Interviewer: The starting design is a 71-residue minibinder against the bacterial ribosomal silencing factor RsfS.

The target sequence: MNLTLRDTLAVIAEAVSDKKGTEPVFLDLRGVVDYLDVICITSGETSLQNRAVADRVVERLKNCDIIPLSLQGYEDGSWILLDYGAFVVHVMLPELRSFYRLEELWSEGRLITV

The starting binder: MAERVFRELRRRIRRLRDPRRAAYLLSILEFLYRRYRAEGGDPGEFVKIADASIFLEALGREAEEDARRRR

Backbone model:
């Protein structure tokens, strides 16, 4: 049975919540850019929490046979990128999230309620 | 100095083997550079942005893979 995109995002949202990640935003970029379908941006209060959020996302998606292509920024933890190909997950300290304003870069995306 | 750092990082990202990863990293880099220019930022702050691990780790991973192929 194939996991739908919406089901996959729900798994991500639950994993983020399990580790108390905050303010998850999911943007649908299909038809906006050609290099990915969805971006998720969320925050943890510390690098340690960011790594815990990322670990849980990876763990939960692995249970659904969904494996990341790469992880970047994990050791530093201030800005972690989980690249799954069709979607990416950013886990960022709140100050970096506010400083970089990546949601503005992809503001043409449609907000997904998960 | 910021423009030179930007052009060098952009050039290296463009050569990543995975064109999709290159495209999304370039989108981020170009957005941050445009903001730096528009907002009159400190060139040193842009250099710190360019040193972000999401860029450098992607470039480092490809360099490791290239080295293995040459053996």
């Amino acid at each position: 049975m194939n996991l739908t995109l919406r089901d996959t995002l729900a798994v991500i949202a639950e994993a983020v919540s399990d580790k108390k990640g905050t303010e998850p935003v999911f943007l649908d970029l299909r038809g906006v850019v050609d290099y990915l379908d969805v971006i998720c941006i969320t925050s943890g209060e510390t690098s340690l929490q960011n790594r815990a959020v990322a670990d849980r996302v990876v763990e939960r998606l692995k249970n659904c046979d969904i494996i990341p292509l790469s992880l970047q920024g994990y050791e530093d933890g201030s800005w972690i990128l989980l690249d799954y190909g069709a979607f990416v997950v950013h886990v960022m300290l709140p100050e970096l999230r506010s400083f970089y304003r990546l949601e503005e870069l992809w503001s043409e995306g449609r907000l997904i309620t998960v | 100095m910021a423009e030179r750092v930007f052009r060098e990082l952009r050039r290296r990202i463009r050569r990543l083997r995975d064109p999709r990863r290159a495209a999304y990293l370039l989108s981020i880099l170009e957005f941050l550079y445009r903001r730096y220019r528009a907002e009159g930022g400190d060139p040193g702050e842009f250099v710190k942005i360019a040193d972000a691990s999401i860029f450098l780790e992607a470039l480092g991973r490809e360099a490791e893979e290239d080295a293995r192929r040459r053996r």

How does it sit?

Designer: Its second helix lies across target Y35, L36 and L81 and the helical residues from F99 to W106, with salt bridges to target D83 and R101. Its third helix touches target F99 and Y100, and its fourth meets the strands around target Q72 and W79. Every structure and binding outcome here is computed, with nothing measured.

Interviewer: What do the binder swaps R35D and I54N do?

Designer: They are predicted to destabilize the complex, leaving no reliable placement. Binder R35 hydrogen-bonds to the backbone of target F99 and Y100, which a short aspartate probably cannot reach. Asparagine also puts a polar group where I54 packs against target W79. Either could be responsible.

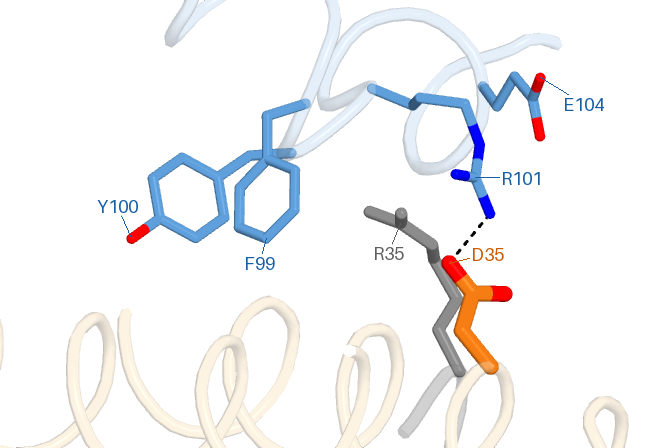
Binder R35D near target F99, Y100 and R101, with the old side chain gray, the new one orange and the target blue. Throughout, dashed lines are the polar contacts of just the one model drawn; only those that persist from model to model count as bonds in the text.

Interviewer: And F31L with S53N?

Designer: This mutant is also predicted to destabilize the complex. Binder F31 spans target R101, E104 and L105, whereas leucine reaches L102 and L105. N53 gains a hydrogen bond to target S78, but the lost aromatic surface may matter more.

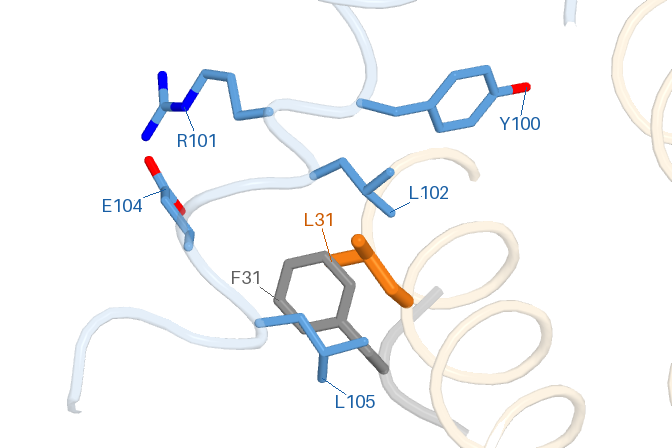
Binder F31L beside target R101, L102, E104 and L105.

Interviewer: What about S27Y and S53V?

Designer: Strong destabilization is predicted, with no dependable pose. The small binder S27 hydrogen-bonds to target Y35, and a tyrosine may not fit there. Valine replaces a serine that only grazes the target, but its effect cannot be separated.

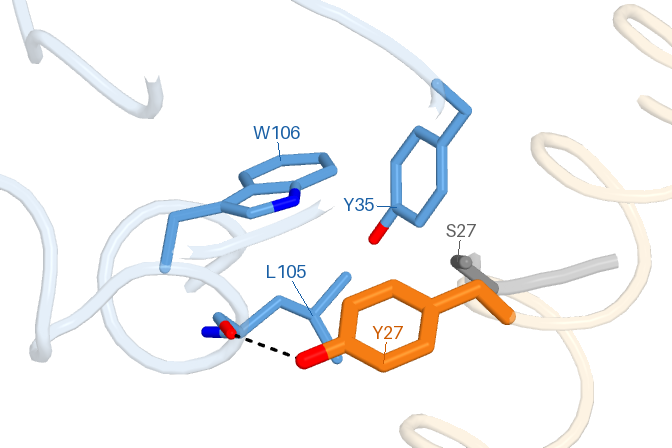
Binder S27Y near target Y35, L105 and W106.

Interviewer: How does R20K with A52Q fare?

Designer: Predicted stability is about unchanged. Binder K20 still lies against target Y35 but loses arginine's salt bridge to D83 and hydrogen bond to the G85 backbone. Q52 adds packing on target W79, perhaps compensating. The starting design stays.

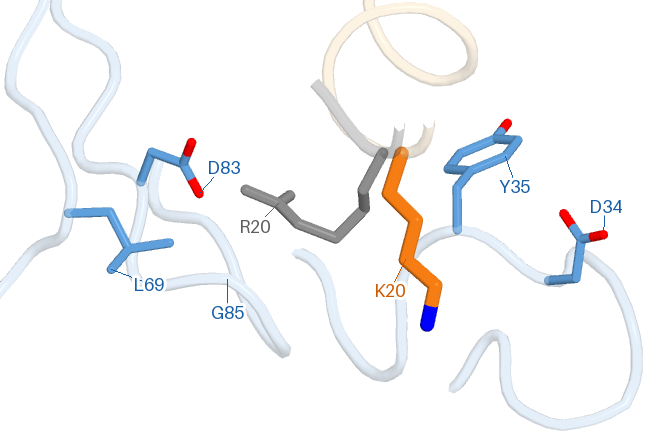
Binder R20K near target Y35, D83 and G85.

Interviewer: And R21K with R61Q?

Designer: Together they are predicted to stabilize the complex, making this the current lead. Binder K21 keeps the salt bridge to target D83 and adds hydrogen bonds to S70 and Q72. Q61 retains the bond to the target L71 backbone and also engages Q72. The richer polar network plausibly helps, though neither swap is isolated.

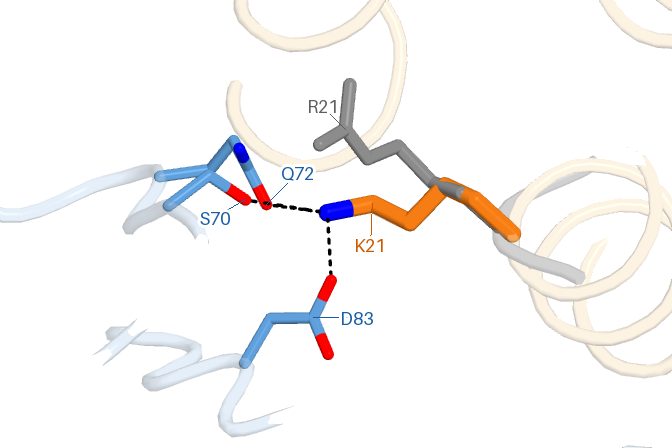
Binder R21K with target S70, Q72 and D83.

Interviewer: What happens with Y24N and S53D?

Designer: The prediction is strong destabilization, without a credible binding arrangement. In the current lead, binder Y24 fills a pocket of target Y35, L36, L81, V88 and W106 and hydrogen-bonds to H90. Asparagine probably underfills it, while D53 could be repelled by target D76.

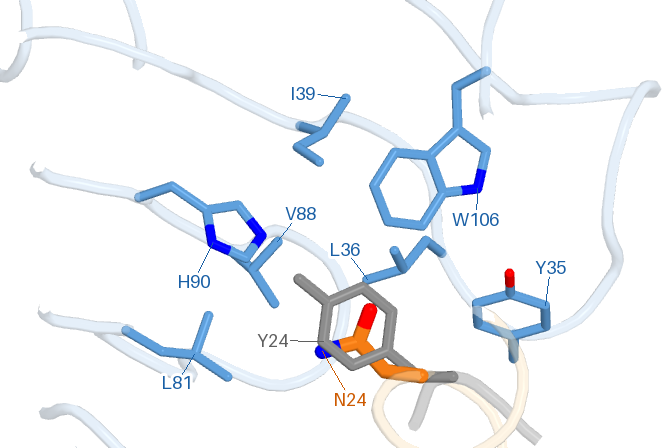
Binder Y24N among target Y35, L36, L81, V88, H90 and W106.

Interviewer: And Y24H alone?

Designer: It is predicted to stabilize the complex and is carried forward. Histidine keeps the same pocket partners and the hydrogen bond to target H90. Binder S27 now packs against target Y35, and I28 against W79, so the smaller ring may let the helix settle better.

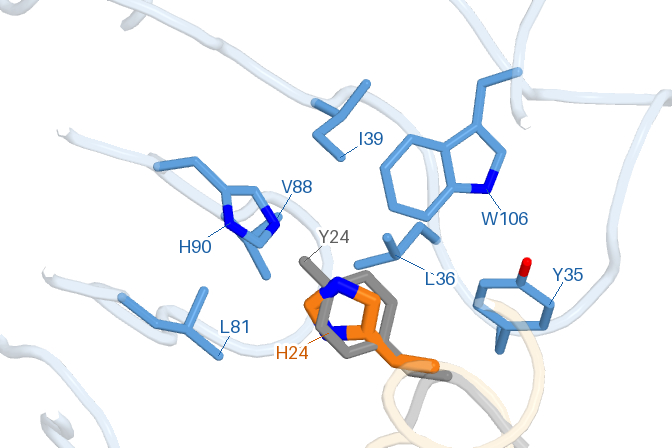
Binder Y24H among target Y35, L36, L81, V88, H90 and W106.

Interviewer: What do A23F and E57N do?

Designer: They are predicted to destabilize the complex severely, and the pose becomes uncertain. Binder A23 sits against target Y35, where phenylalanine may crowd. E57 lies along target Q72 and bonds to the G73 backbone, possibly beyond asparagine's reach.

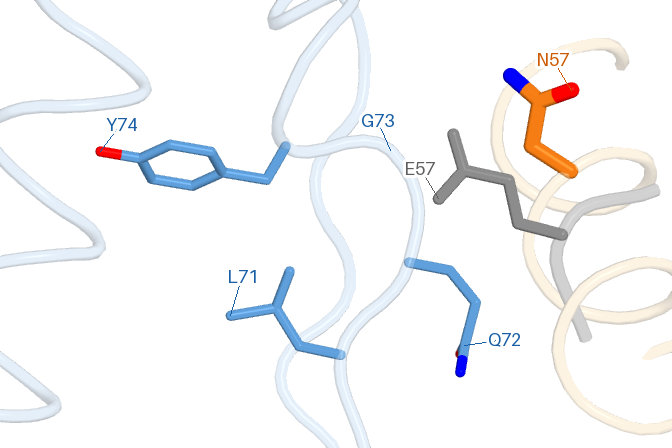
Binder E57N, laid onto the earlier design's pose, near target Q72 and G73.

Interviewer: How about A58V?

Designer: Destabilization is predicted. Both alanine and valine rest against target Q72, so the contacts don't explain it. Valine's branched side chain generally suits helices less well, which could contribute.

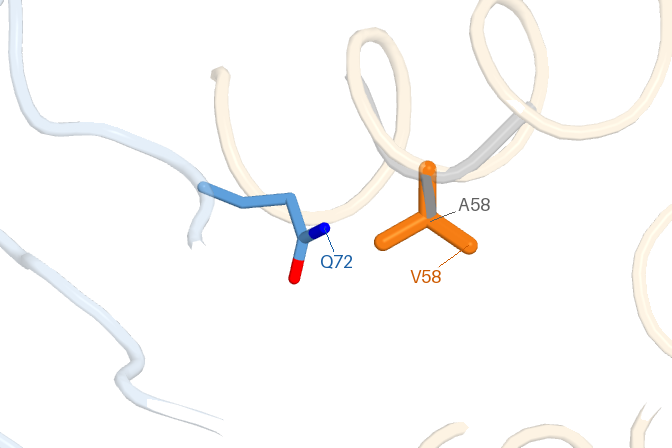
Binder A58V beside target Q72.

Interviewer: And A52S with S53P?

Designer: This pair is predicted to stabilize the complex and joins the current lead. Binder S52 only brushes target W79, but P53 packs against D76, and I54 gains contact with target Q72 and L81. Proline often suits a helix's first turn and may steady the fourth helix, although serine could share the credit.

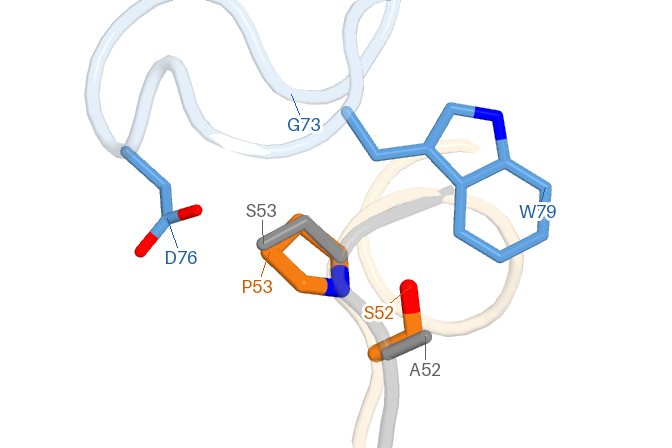
Binder S53P and A52S near target G73, D76 and W79.

Interviewer: What about R20K with I28L?

Designer: They are predicted to destabilize the complex. Binder position 20 touches target Y35 either way, while leucine at 28 keeps target W79 but trades W106 for L102. Binder K21 also loses packing against target D83. R20K appeared in a neutral pair earlier, so leucine's shape is the likelier cause.

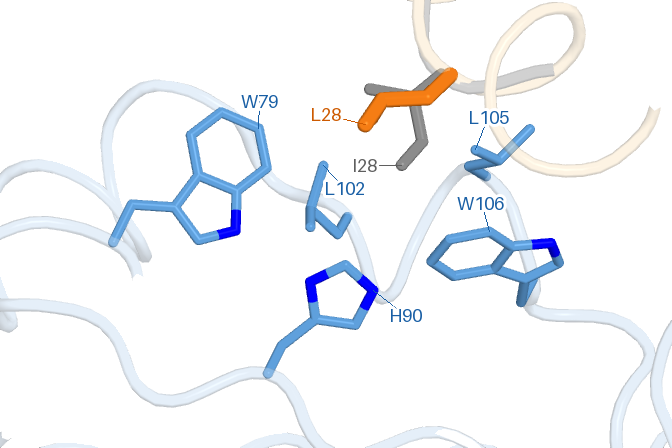
Binder I28L among target W79, L102, L105 and W106.

Interviewer: And F31Y?

Designer: Predicted stability holds about level, so phenylalanine stays. Tyrosine adds hydrogen bonds to target E104 and the backbone of Y100 and R101. Such bonds replace bonds to water, which may explain the lack of gain.

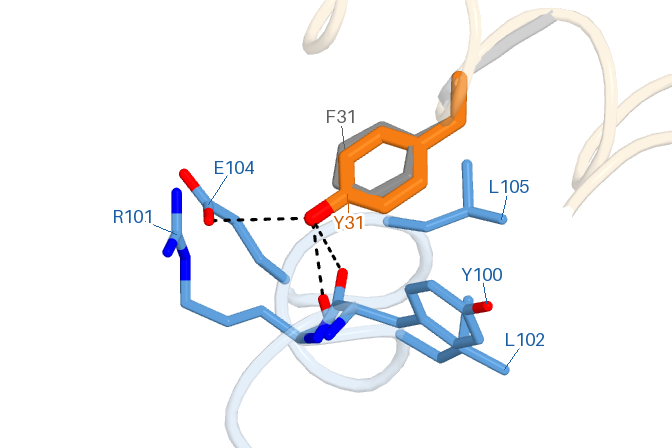
Binder F31Y beside target Y100, R101, E104 and L105.

Interviewer: How do H24Q and E39K fare?

Designer: They are predicted to destabilize the complex sharply. Binder Q24 loses the packing against target L81 and W106 and the hydrogen bond to H90. K39 gives up the salt bridge to target R101, replacing an opposite charge with a like one. Both changes may hurt.

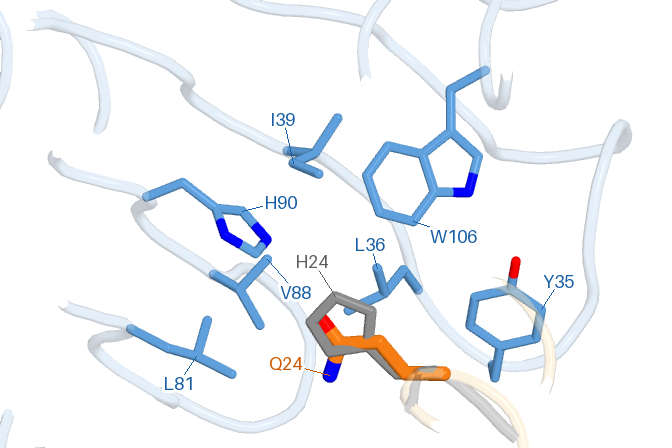
Binder H24Q among target Y35, L81, H90 and W106.

Interviewer: And D18N with H24F?

Designer: This mutant is predicted to destabilize the complex. Binder N18 removes a negative charge near target D83, which should be harmless. F24 keeps the pocket packing but cannot hydrogen-bond to target H90, and binder I28 loses target W79. That suggests the ring needs a polar group.

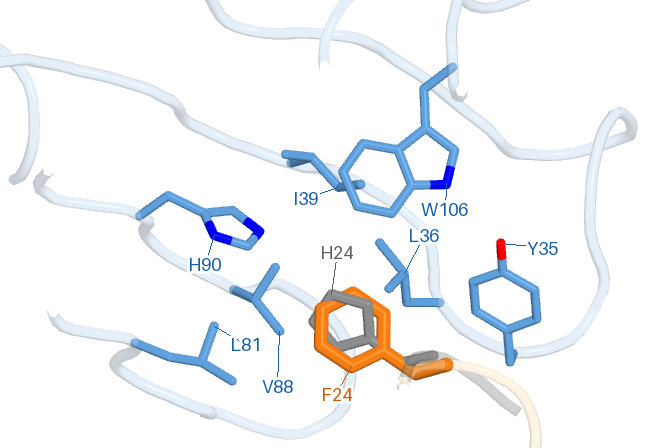
Binder H24F among target L36, L81, V88, H90 and W106.

Interviewer: What about A23W and H24W?

Designer: Heavy destabilization is predicted, with no trustworthy pose. Binder A23 and H24 both sit against target Y35, and adjacent tryptophans probably overfill that space, though either might be enough.

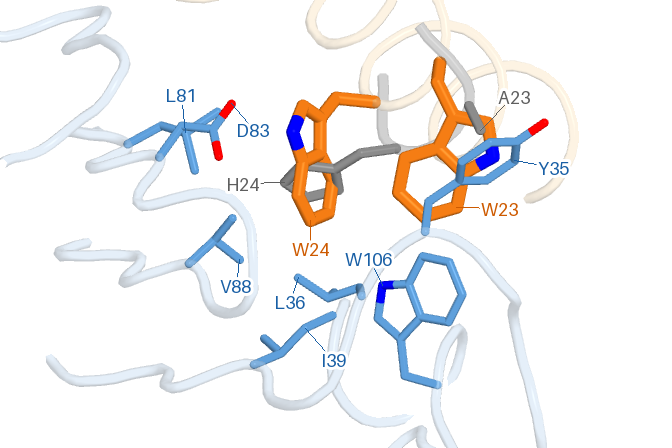
Binder H24W and A23W near target Y35, L36 and W106.

Interviewer: And A23G with L32Y?

Designer: These too are predicted to destabilize the complex greatly, leaving its arrangement unresolved. Glycine removes the binder methyl group that touches target Y35 and may loosen the helix. Tyrosine may be too large where binder L32 meets target Y100.

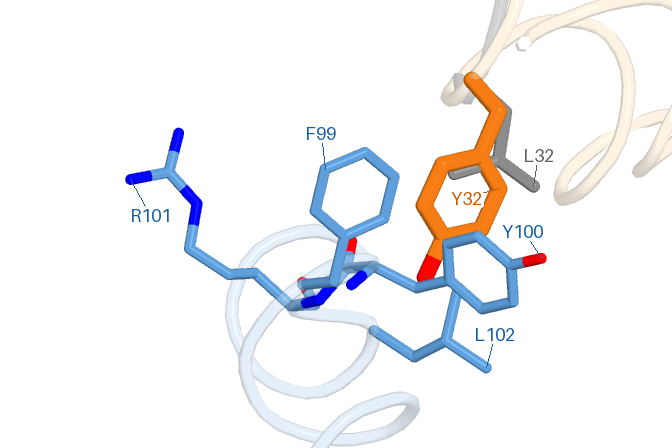
Binder L32Y, laid onto the earlier design's pose, near target F99 and Y100.

Interviewer: What do M1D and I49G do?

Designer: They are predicted to stabilize the complex, and both are kept. Binder position 1 makes no lasting target contact either way. At 49, side-chain packing against target Y100 gives way to a hydrogen bond from the glycine backbone. Binder I28, L32 and S52 gain packing on target L102, F99 and W79 respectively, while K21 and S27 lose some. Removing bulk may allow a closer approach, but M1D could contribute.

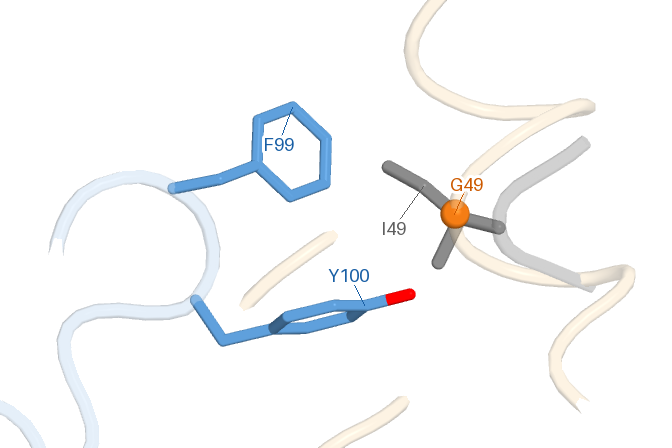
Binder I49G beside target F99 and Y100.

Interviewer: And A23G with F31Y?

Designer: Stability is predicted to stay much the same, so the current lead stands. Binder G23 hardly reaches target Y35, while Y31 keeps the ring's packing and hydrogen-bonds to target E104. Glycine seems tolerable here, which points toward L32Y in the earlier pairing.

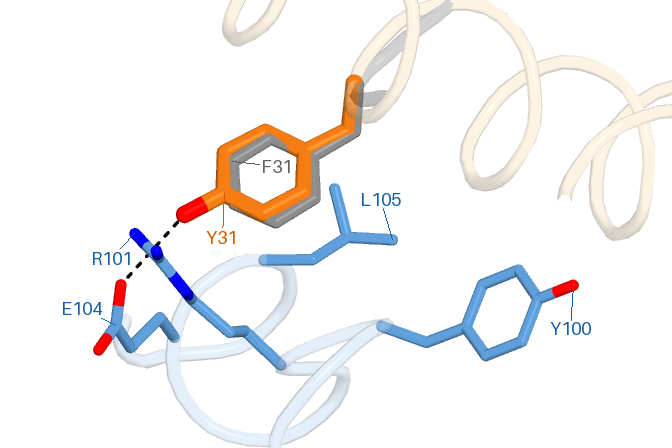
Binder F31Y beside target R101, E104 and L105.

Interviewer: Which design is best overall?

Designer: The one carrying M1D, R21K, Y24H, I49G, A52S, S53P and R61Q. Its complex is predicted to be far more stable than the starting one, with a confidently modelled interface.

Its sequence: DAERVFRELRRRIRRLRDPRKAAHLLSILEFLYRRYRAEGGDPGEFVKGADSPIFLEALGQEAEEDARRRR

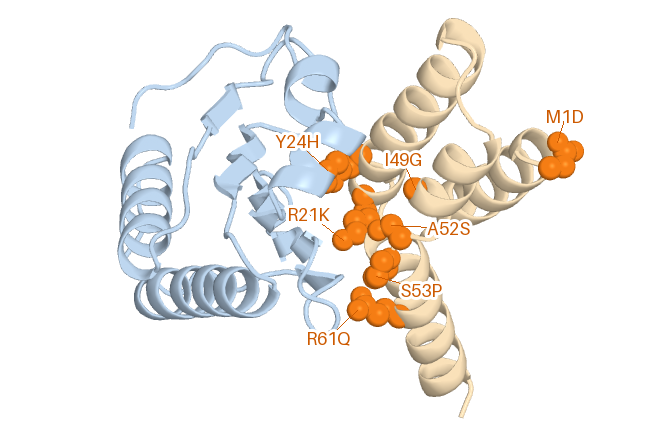
The final complex, with the target pale blue, the binder pale orange and side chains that differ from the start as orange spheres.

Interviewer: So what does this target want from a binder?

Designer: The predictions favor a compact, hydrogen-bonding ring at binder position 24, filling the pocket by target L81, H90 and W106. They favor small residues at 23 and 27 against target Y35, isoleucine at 28, an aromatic at 31 over L105, and leucine at 32 beside F99. Around that core, they favor binder K21 at target D83, Q61 and E57 by target Q72, and R35 and E39 by target R101. G49, S52 and P53 appear to help seat the binder, with I54 against target W79.

They disfavor bulk beside target Y35, a ringless or purely nonpolar residue at binder 24, valine at 58, and charge reversals near target R101. Many of these preferences come from paired swaps, so individual contributions remain inferences.